Interviewer: What surface of the target does the binder cover?

Designer: A patch of helix, strands and loops on an integron-associated effector binding protein domain-containing protein from Pasteurellaceae. The binder is a nanobody. Every structure and outcome here is a model's prediction, presumably a reasonable guess, and nothing is measured.

Interviewer: The target sequence is: MKLYPIITKTFDQTATGEDFQQLWQSVELPENSQCYGVYFNYQDNGNRYEFAIATETPNDNAPIVLDDLTWYEKFSTKVEHLGETWDTICRKGKQGLLRRAFTVDFEQYQPDGRVDVFVSIVAHC

The starting nanobody, numbered sequentially along its chain, is: QVQLQESGGGLVQAGGSLRLSCAASGSTSIPDFMGWYRQAPGKQREFVAISYGSLRFYAGSVKGRFTISRDNAKNTVYLQMNSLEPEDTAVYYCNVGVGSTSYWGQGTQVTVSA

Predicted starting complex, target first:
Amino acid sequence: MKLYPIITKTFDQTATGEDFQQLWQSVELPENSQCYGVYFNYQDNGNRYEFAIATETPNDNAPIVLDDLTWYEKFSTKVEHLGETWDTICRKGKQGLLRRAFTVDFEQYQPDGRVDVFVSIVAHC
Amino acid sequence: QVQLQESGGGLVQAGGSLRLSCAASGSTSIPDFMGWYRQAPGKQREFVAISYGSLRFYAGSVKGRFTISRDNAKNTVYLQMNSLEPEDTAVYYCNVGVGSTSYWGQGTQVTVSA
């Protein structure tokens, strides 16, 4: 699966919800395109990363390539609960209850406001 | 603390249109989402439409008839309701999220007569 960024921004542990909302407000998305929020190029033990607003529609930007989703955990939520879902993911990661790999994590948005959050996990076996 | 002021409800004939407004005040933060739910008598509150950044989402029952829009300069969300049907009769509630907290308006009555 190839995800083509429309805009990409680097965030660190000082980033706020306002910083993310400002980025979302700044883009105009293609109609009928599947929308993704993509977290990648993690650094500093996951505290620094790039975030892209992306679609499956090809453009001139280099794609983020997701070849294998075997080692992912899926969290299904709604857009109005997305922040709470990420709080849960981050808490579980810090507690060792979720073995996050910090490769590429992403949000897949549905037309009716459902959101699937895919979190990369450490392969085992 | 966020305060919500809803307006624009009322009585309209079937096939008519209404525009709901909800202004959020009391916060300097841009809301994460702004949206609309509705509740008819004796029914559970149901999702209508929500704006998350530049993304807009709709319940299947209103898609194509209702349009959500947002004015960030005024922290105001709008719901343009076209081709109204008697089944759209309900109290419409504004719902706004800021950080980890969500806020609900007091509701505005929309009545669609046959």
């Amino acid at each position: 699966m190839k995800l083509y960024p429309i805009i990409t921004k680097t965030f660190d542990q000082t980033a706020t919800g306002e910083d993310f909302q400002q980025l979302w407000q700044s883009v105009e998305l293609p109609e009928n395109s599947q929308c993704y929020g993509v977290y990648f190029n993690y650094q500093d033990n996951g505290n620094r990363y790039e975030f892209a607003i992306a679609t499956e529609t090809p453009n001139d930007n280099a794609p983020i390539v997701l070849d294998d989703l075997t080692w992912y955990e899926k969290f299904s939520t709604k857009v109005e609960h997305l922040g709470e879902t990420w709080d849960t993911i981050c808490r579980k990661g810090k507690q060792g209850l979720l073995r996050r790999a910090f490769t590429v994590d992403f949000e897949q948005y549905q037309p009716d406001g459902r959101v699937d959050v895919f979190v990369s996990i450490v392969a085992h076996c | 603390q966020v305060q919500l002021q809803e307006s624009g409800g009322g009585l309209v004939q079937a096939g008519g249109s209404l525009r709901l407004s909800c202004a959020a005040s009391g916060s300097t933060s841009i809301p994460d989402f702004m949206g609309w739910y509705r509740q008819a008598p004796g029914k559970q509150r149901e999702f209508v439409a929500i704006s998350y950044g530049s993304l807009r989402f709709y319940a299947g029952s209103v898609k194509g008839r209702f349009t959500i829009s947002r004015d960030n300069a005024k922290n105001t969300v709008y719901l343009q309701m076209n081709s109204l049907e008697p089944e759209d009769t309900a109290v419409y509630y504004c719902n706004v999220g800021v950080g980890s907290t969500s806020y609900w308006g007091q509701g505005t009555q929309v009545t669609v007569s046959a």

Each round mutates the baseline, the best nanobody so far. We begin with D32M and F33W in CDR1. Asp32 grazes the target's Gly17 and Gln21, and Phe33 rests on its Glu80. Is the variant predicted to bind more tightly?

Designer: Yes, more tightly, so it becomes the baseline. Met32 packs on the target's Gly17, Trp33 stays on Glu80, and the binder's Ser29 and Pro31 gain hydrogen bonds, though its Asn72 loses one. Removing a negative charge near the target's Glu18 may help, but neither mutation is tested alone.

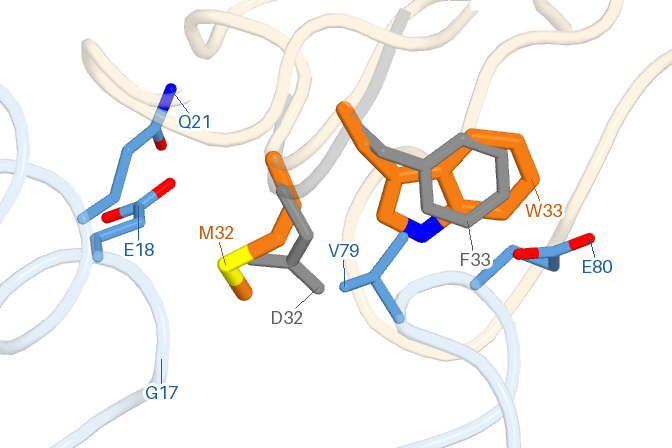
D32M and F33W near the target's Gly17 and Glu80, with old side chains gray, new ones orange and target residues blue. Throughout, dashed lines are the polar contacts of just the one model drawn; the text counts only contacts that most of the models share.

Interviewer: In CDR2, Ile50 touches the target's Val79 and Glu80, while Phe57 covers Val79 and the stretch from Tyr109 to Gly113. With I50Y and F57M, do we lose predicted affinity?

Designer: Yes, it falls sharply, and the model cannot place the binder reliably. Crowding by tyrosine or loss of the broad phenyl ring could be responsible.

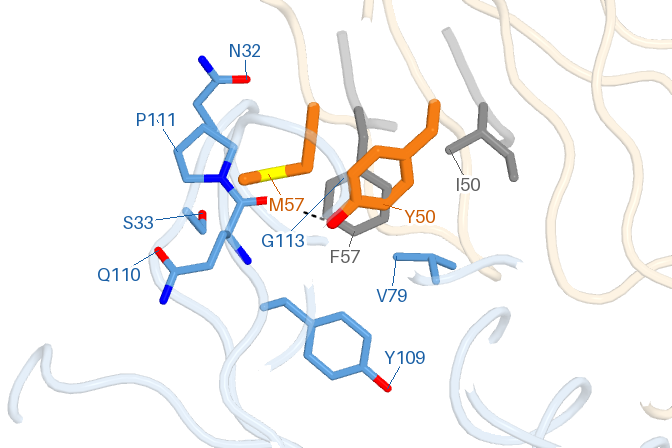
I50Y and F57M near the target's Val79, Tyr109 and Pro111.

Interviewer: Is modelled binding worse or better with only F57L, at that same patch?

Designer: Much worse, with no dependable pose. Leucine is hydrophobic too, so the patch probably needs the size and flat face of a ring.

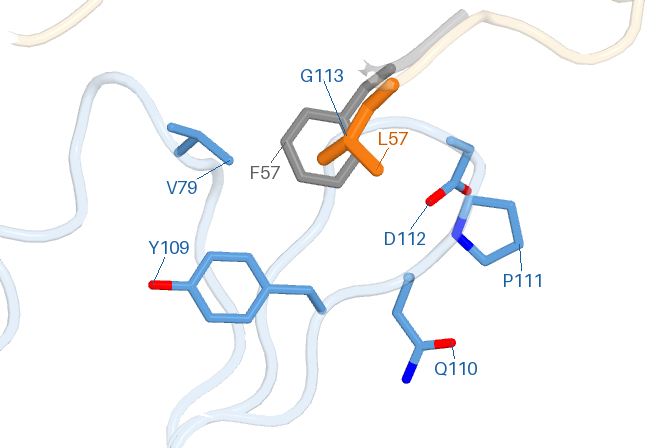
F57L beside the target's Val79 and Tyr109 through Gly113.

Interviewer: Tyr52, also in CDR2, lies against the target's Trp24 and Val79. Should Y52D bind more tightly than the baseline?

Designer: No, it is predicted to bind far less tightly, and its placement is uncertain. A short, charged side chain likely suits these nonpolar neighbors poorly.

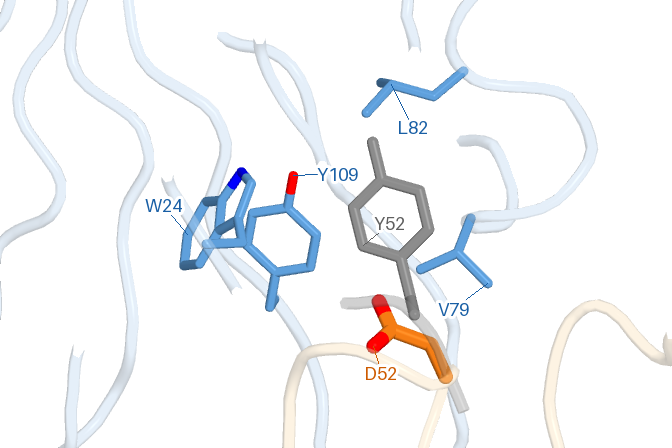
Y52D near the target's Trp24, Val79 and Tyr109.

Interviewer: CDR2's Ser54 hydrogen-bonds to the target's backbone at Trp24 and Val27, and Leu55 nestles among its Trp24, Leu29, Cys35 and Tyr109. Do S54N and L55T cost affinity?

Designer: Yes, the computed loss is large, and no convincing complex forms. Threonine may be too short and polar for that pocket, though this round cannot separate the mutations.

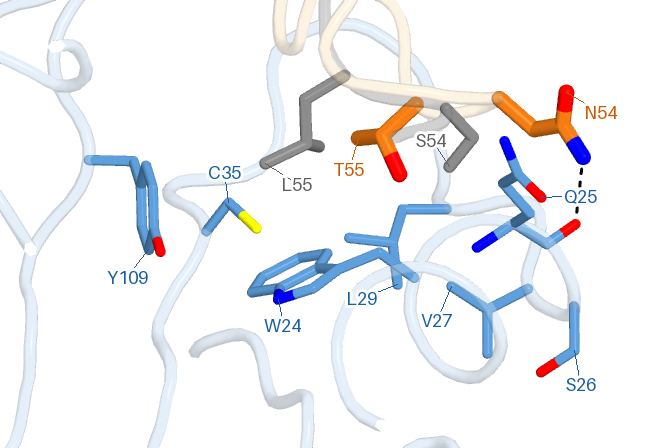
S54N and L55T near the target's Trp24, Val27 and Leu29.

Interviewer: Is binding worse or better with I30V and L55I? Ile30 in CDR1 brushes the target's Gln21 and Gln25, and Leu55 occupies the pocket just described.

Designer: Worse, by the prediction. Val30 packs on the target's Gln21, while Ile55 keeps Trp24 and Leu29 but misses Cys35 and Tyr109. Branching nearer the backbone may limit its reach, although I30V could contribute.

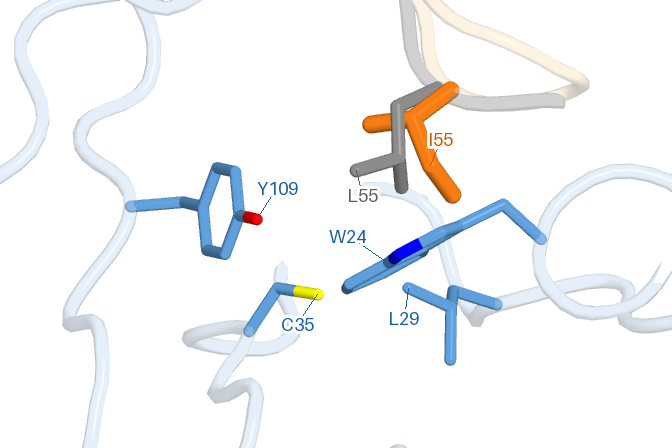
L55I among the target's Trp24, Leu29, Cys35 and Tyr109.

Interviewer: L55G and F57L change both that pocket residue and the ring by the target's Pro111. Is tighter binding expected?

Designer: No, far weaker, without a trustworthy pose. F57L already has that effect alone, so we learn little about glycine.

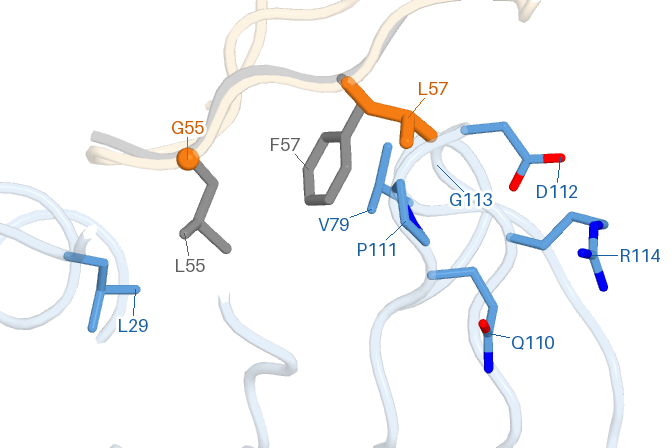
L55G and F57L, overlaid on the baseline's pose, near the target's Leu29, Val79 and Pro111.

Interviewer: In CDR1, Ser29 hydrogen-bonds to the target's Glu18, and Met32 sits on its Gly17. If we make S29F and M32I, does affinity drop?

Designer: No, we gain predicted affinity, and both carry forward. Phe29 only skims the target's Glu18, but Ile32 packs on Gly17 and Glu18. The binder's Tyr52 reaches Gln21, and its Gly99 backbone bonds to Glu18. A snugger fit on the helix may outweigh the hydrogen bonds lost at binder positions 29 and 31.

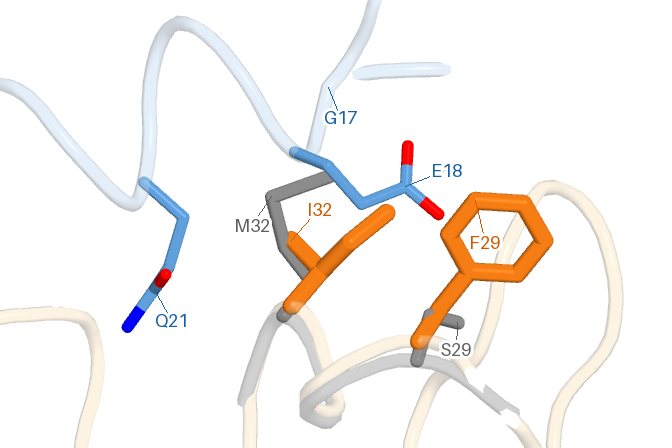
S29F and M32I near the target's Gly17, Glu18 and Gln21.

Interviewer: With Ile32 on that helix and Trp33 on the target's Glu80, is binding worse or better after I32F and W33Y?

Designer: Much worse in the model. Tyr33 keeps the target's Glu80, but Phe32 trades Glu18 for Gln21. The binder's Tyr52 leaves Trp24 and Gln21, and its Gly99 bond disappears, suggesting that the pair unsettles the fit.

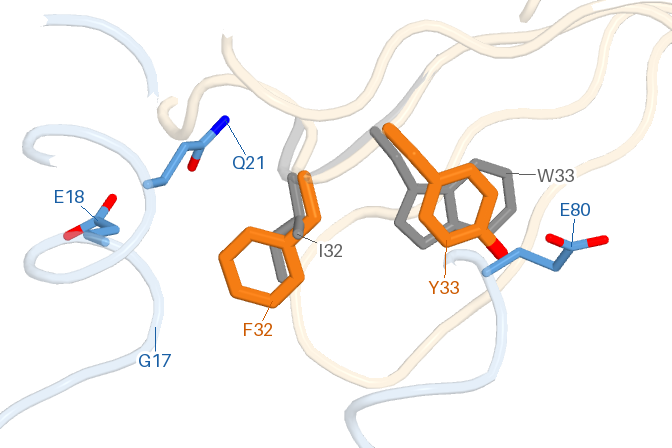
I32F and W33Y near the target's Gly17, Gln21 and Glu80.

Interviewer: Next are W33Y, again at the target's Glu80, and S54D, where serine bonds to the target's backbone. Does this variant bind more tightly?

Designer: No, predicted binding is far weaker, with no clear pose. Aspartate cannot donate side-chain hydrogen bonds and would approach the target's acidic Glu28, but W33Y may share the blame.

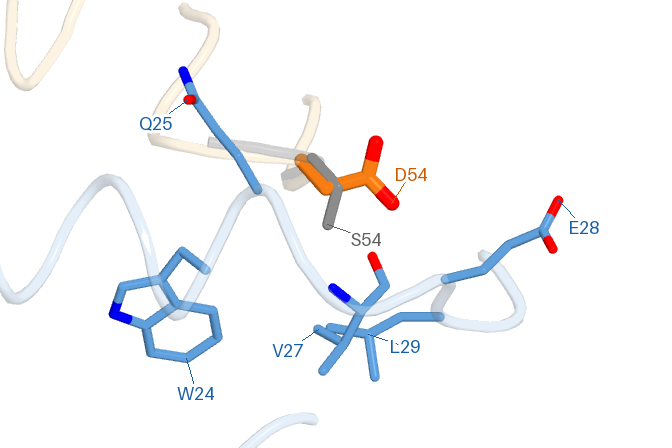
S54D near the target's Trp24, Val27 and Glu28.

Interviewer: Do we lose affinity with S54M alone, replacing that same serine?

Designer: Yes, a great deal, as computed. Met54 leans on the target's Gln25, but the bonds to Trp24 and Val27 vanish. Packing apparently cannot substitute for a hydrogen-bond donor here.

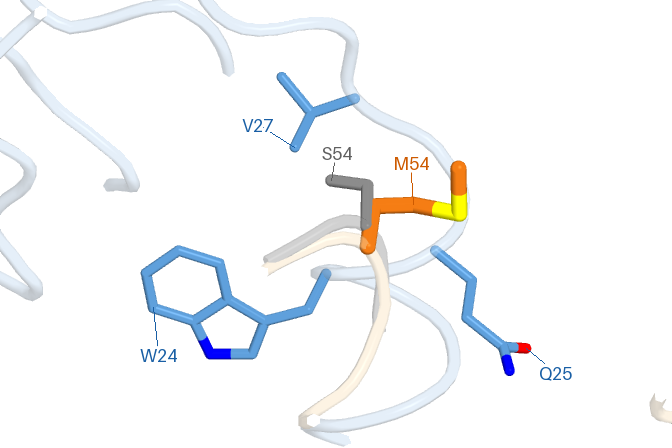
S54M beside the target's Trp24, Gln25 and Val27.

Interviewer: CDR1's Pro31 lightly touches the target's Gln21, and the backbone of CDR3's Gly99 bonds to its Glu18. Worse or better with P31N and G99R?

Designer: The prediction is much worse. Asn31 gains a backbone bond to the target's Gln21, but Arg99 loses Glu18 and hardly reaches Glu80 or Gly83. Replacing proline and glycine may reshape both loops.

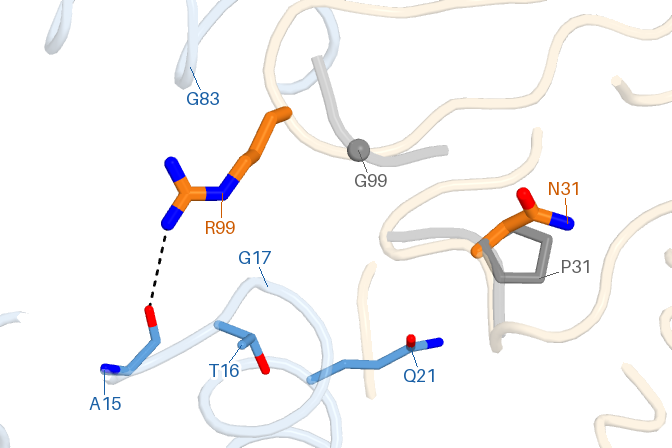
P31N and G99R, with the baseline overlaid on the new pose, near the target's Gly17, Gln21 and Gly83.

Interviewer: P31G changes that proline, and Y52R replaces the ring touching the target's Gln21, Trp24 and Val79. Is binding tighter?

Designer: No, it is modelled as far weaker, and the position is unresolved. As with aspartate, a charge at binder position 52 probably fits badly, and glycine may loosen CDR1.

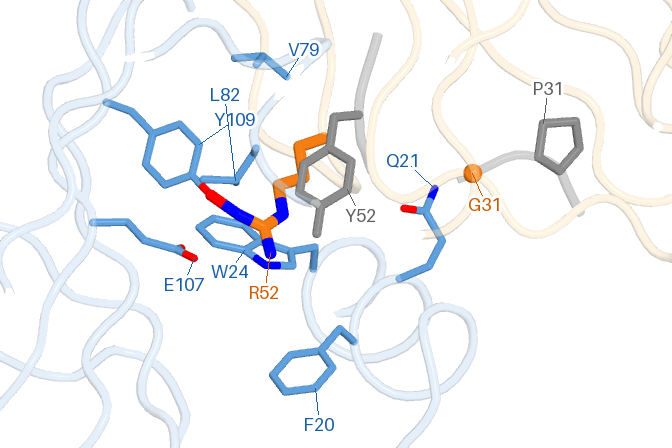
P31G and Y52R near the target's Gln21, Trp24 and Val79.

Interviewer: What about Y52F with G53V? Tyr52 has those same contacts, and Gly53 just skirts the target's Gln21, Trp24 and Gln25. Do we lose affinity?

Designer: Yes, predicted affinity plunges. Val53 presses on the target's Gln21 and Trp24, while Phe52 leaves them, touching Val79 and Tyr109. The binder's Ser54 and Tyr58 lose bonds to Val27 and Pro111. Valine may wedge CDR2 away, though the missing hydroxyl could matter.

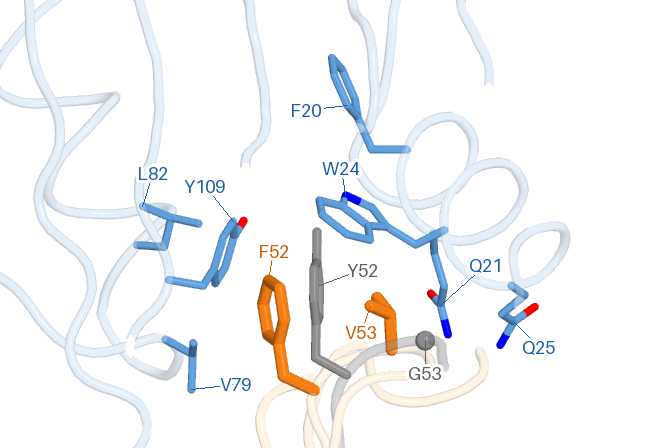
Y52F and G53V near the target's Gln21, Trp24 and Val79.

Interviewer: Is binding worse or better with F57S, where the ring spans the target's Val79 and Tyr109 through Gly113?

Designer: Far worse in the prediction, with no credible docking. Serine presumably leaves most of that surface uncovered.

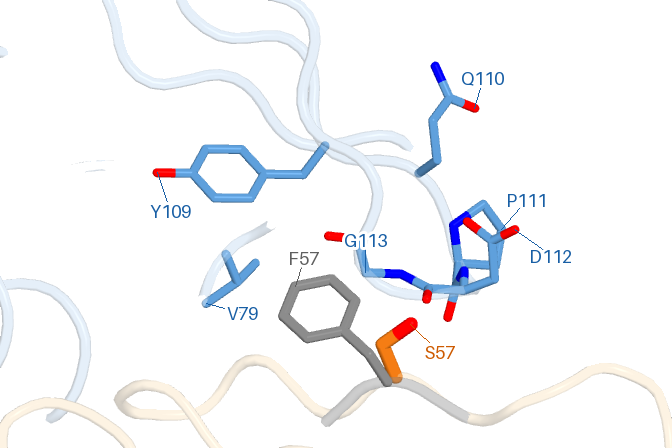
F57S, overlaid on the baseline's pose, near the target's Val79, Tyr109 and Pro111.

Interviewer: Ile32 contacts the target's Gly17 and Glu18, and Trp33 its Glu80. Do I32A and W33F tighten binding?

Designer: No, computed binding weakens greatly. Phe33 retains the target's Glu80, but Ala32 packs only on Gln21, and the binder's Gly99 bond is lost. The smaller pair may underfill the interface.

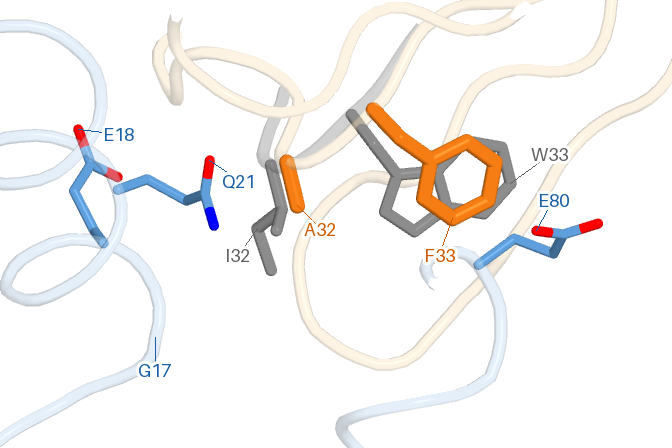
I32A and W33F near the target's Gly17, Gln21 and Glu80.

Interviewer: Does affinity fall with W33F and G53A, changing the ring on the target's Glu80 and the glycine beside its helix?

Designer: Yes, steeply, the model says. Phe33 holds the target's Glu80 and Ala53 meets Gln21 and Trp24, but the binder's Ile32 slides off Gly17 and Glu18. Even a methyl group may shift the fit, or the smaller ring may.

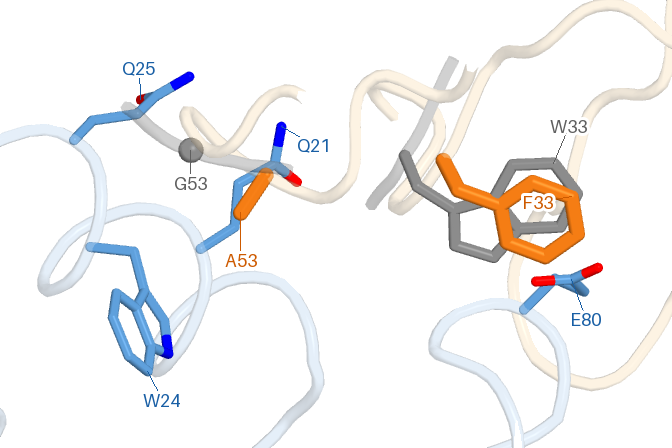
W33F and G53A near the target's Gln21, Trp24 and Glu80.

Interviewer: Ser54 bonds to the target's backbone at Trp24 and Val27. Worse or better with S54N by itself?

Designer: Predicted binding is better, and this becomes the baseline. Asn54 still bonds to both, adds bonds to the target's Gln25 backbone and Glu28, and packs on Gln25. Its amide seems to offer reach plus hydrogen-bond donation, which aspartate and methionine lack. That points to L55T as the earlier pair's problem, although the baseline differs.

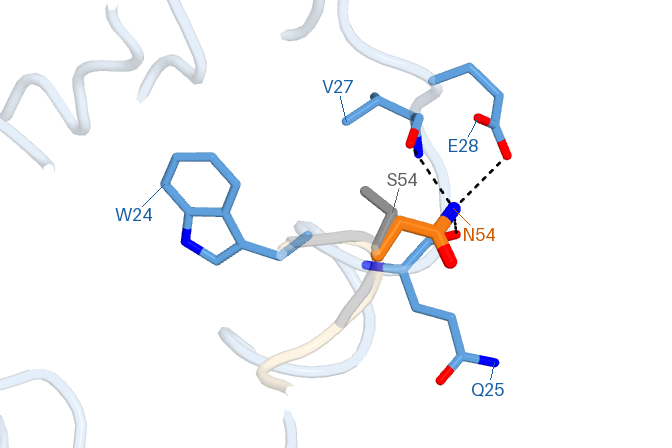
S54N beside the target's Trp24, Gln25, Val27 and Glu28.

Interviewer: Phe29 grazes the target's Glu18, and Ile50 packs on its Glu80. Do F29M and I50P give tighter binding?

Designer: No, expected binding is far weaker, with no reliable pose. Proline may distort the strand leading into CDR2, but its effect isn't isolated.

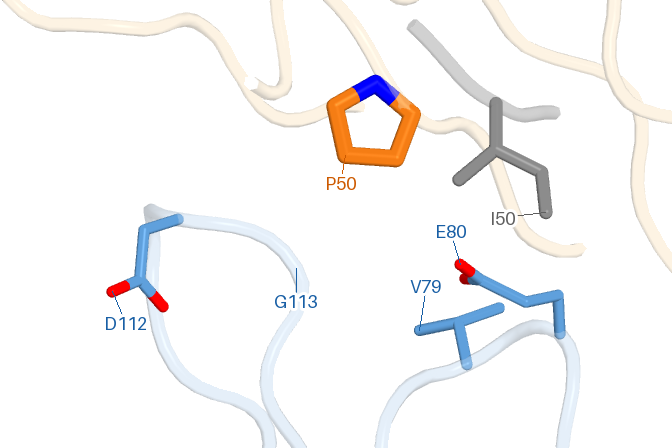
I50P near the target's Val79, Glu80 and Asp112.

Interviewer: Which design is best overall?

Designer: The one carrying S29F, D32I, F33W and S54N. It has a confidently modelled interface and is predicted to bind far better than the start. Its sequence is: QVQLQESGGGLVQAGGSLRLSCAASGSTFIPIWMGWYRQAPGKQREFVAISYGNLRFYAGSVKGRFTISRDNAKNTVYLQMNSLEPEDTAVYYCNVGVGSTSYWGQGTQVTVSA

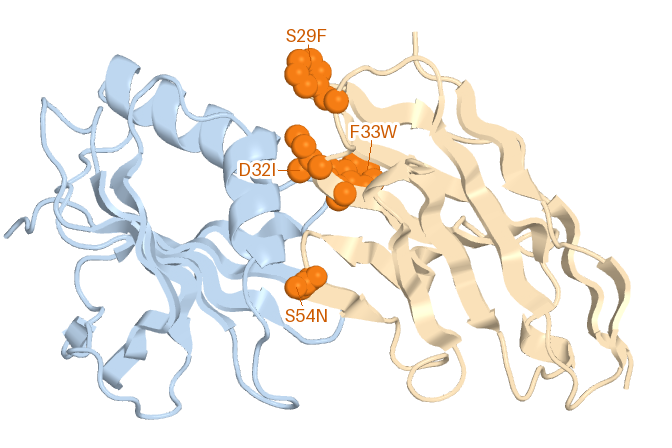
The final complex, with the target pale blue, the binder pale orange and side chains that differ from the start as orange spheres.

Interviewer: What does this target want from a binder?

Designer: The predictions favor a closely fitted CDR2. That means Tyr52 against the target's Trp24 and Val79, Leu55 in the pocket by Leu29, Phe57 across Tyr109 through Gly113, and a neutral donor, preferably Asn54, facing the backbone from Trp24 to Val27. With less certainty, since they change only in pairs, they favor the binder's Ile32 and Gly99 at the target's Glu18, Trp33 and Ile50 at Glu80, and Gly53 beside the helix. They argue against charge at binder position 52, losing the ring at 57, methionine at 54, and probably bulk at 53 or anything shorter than leucine at 55.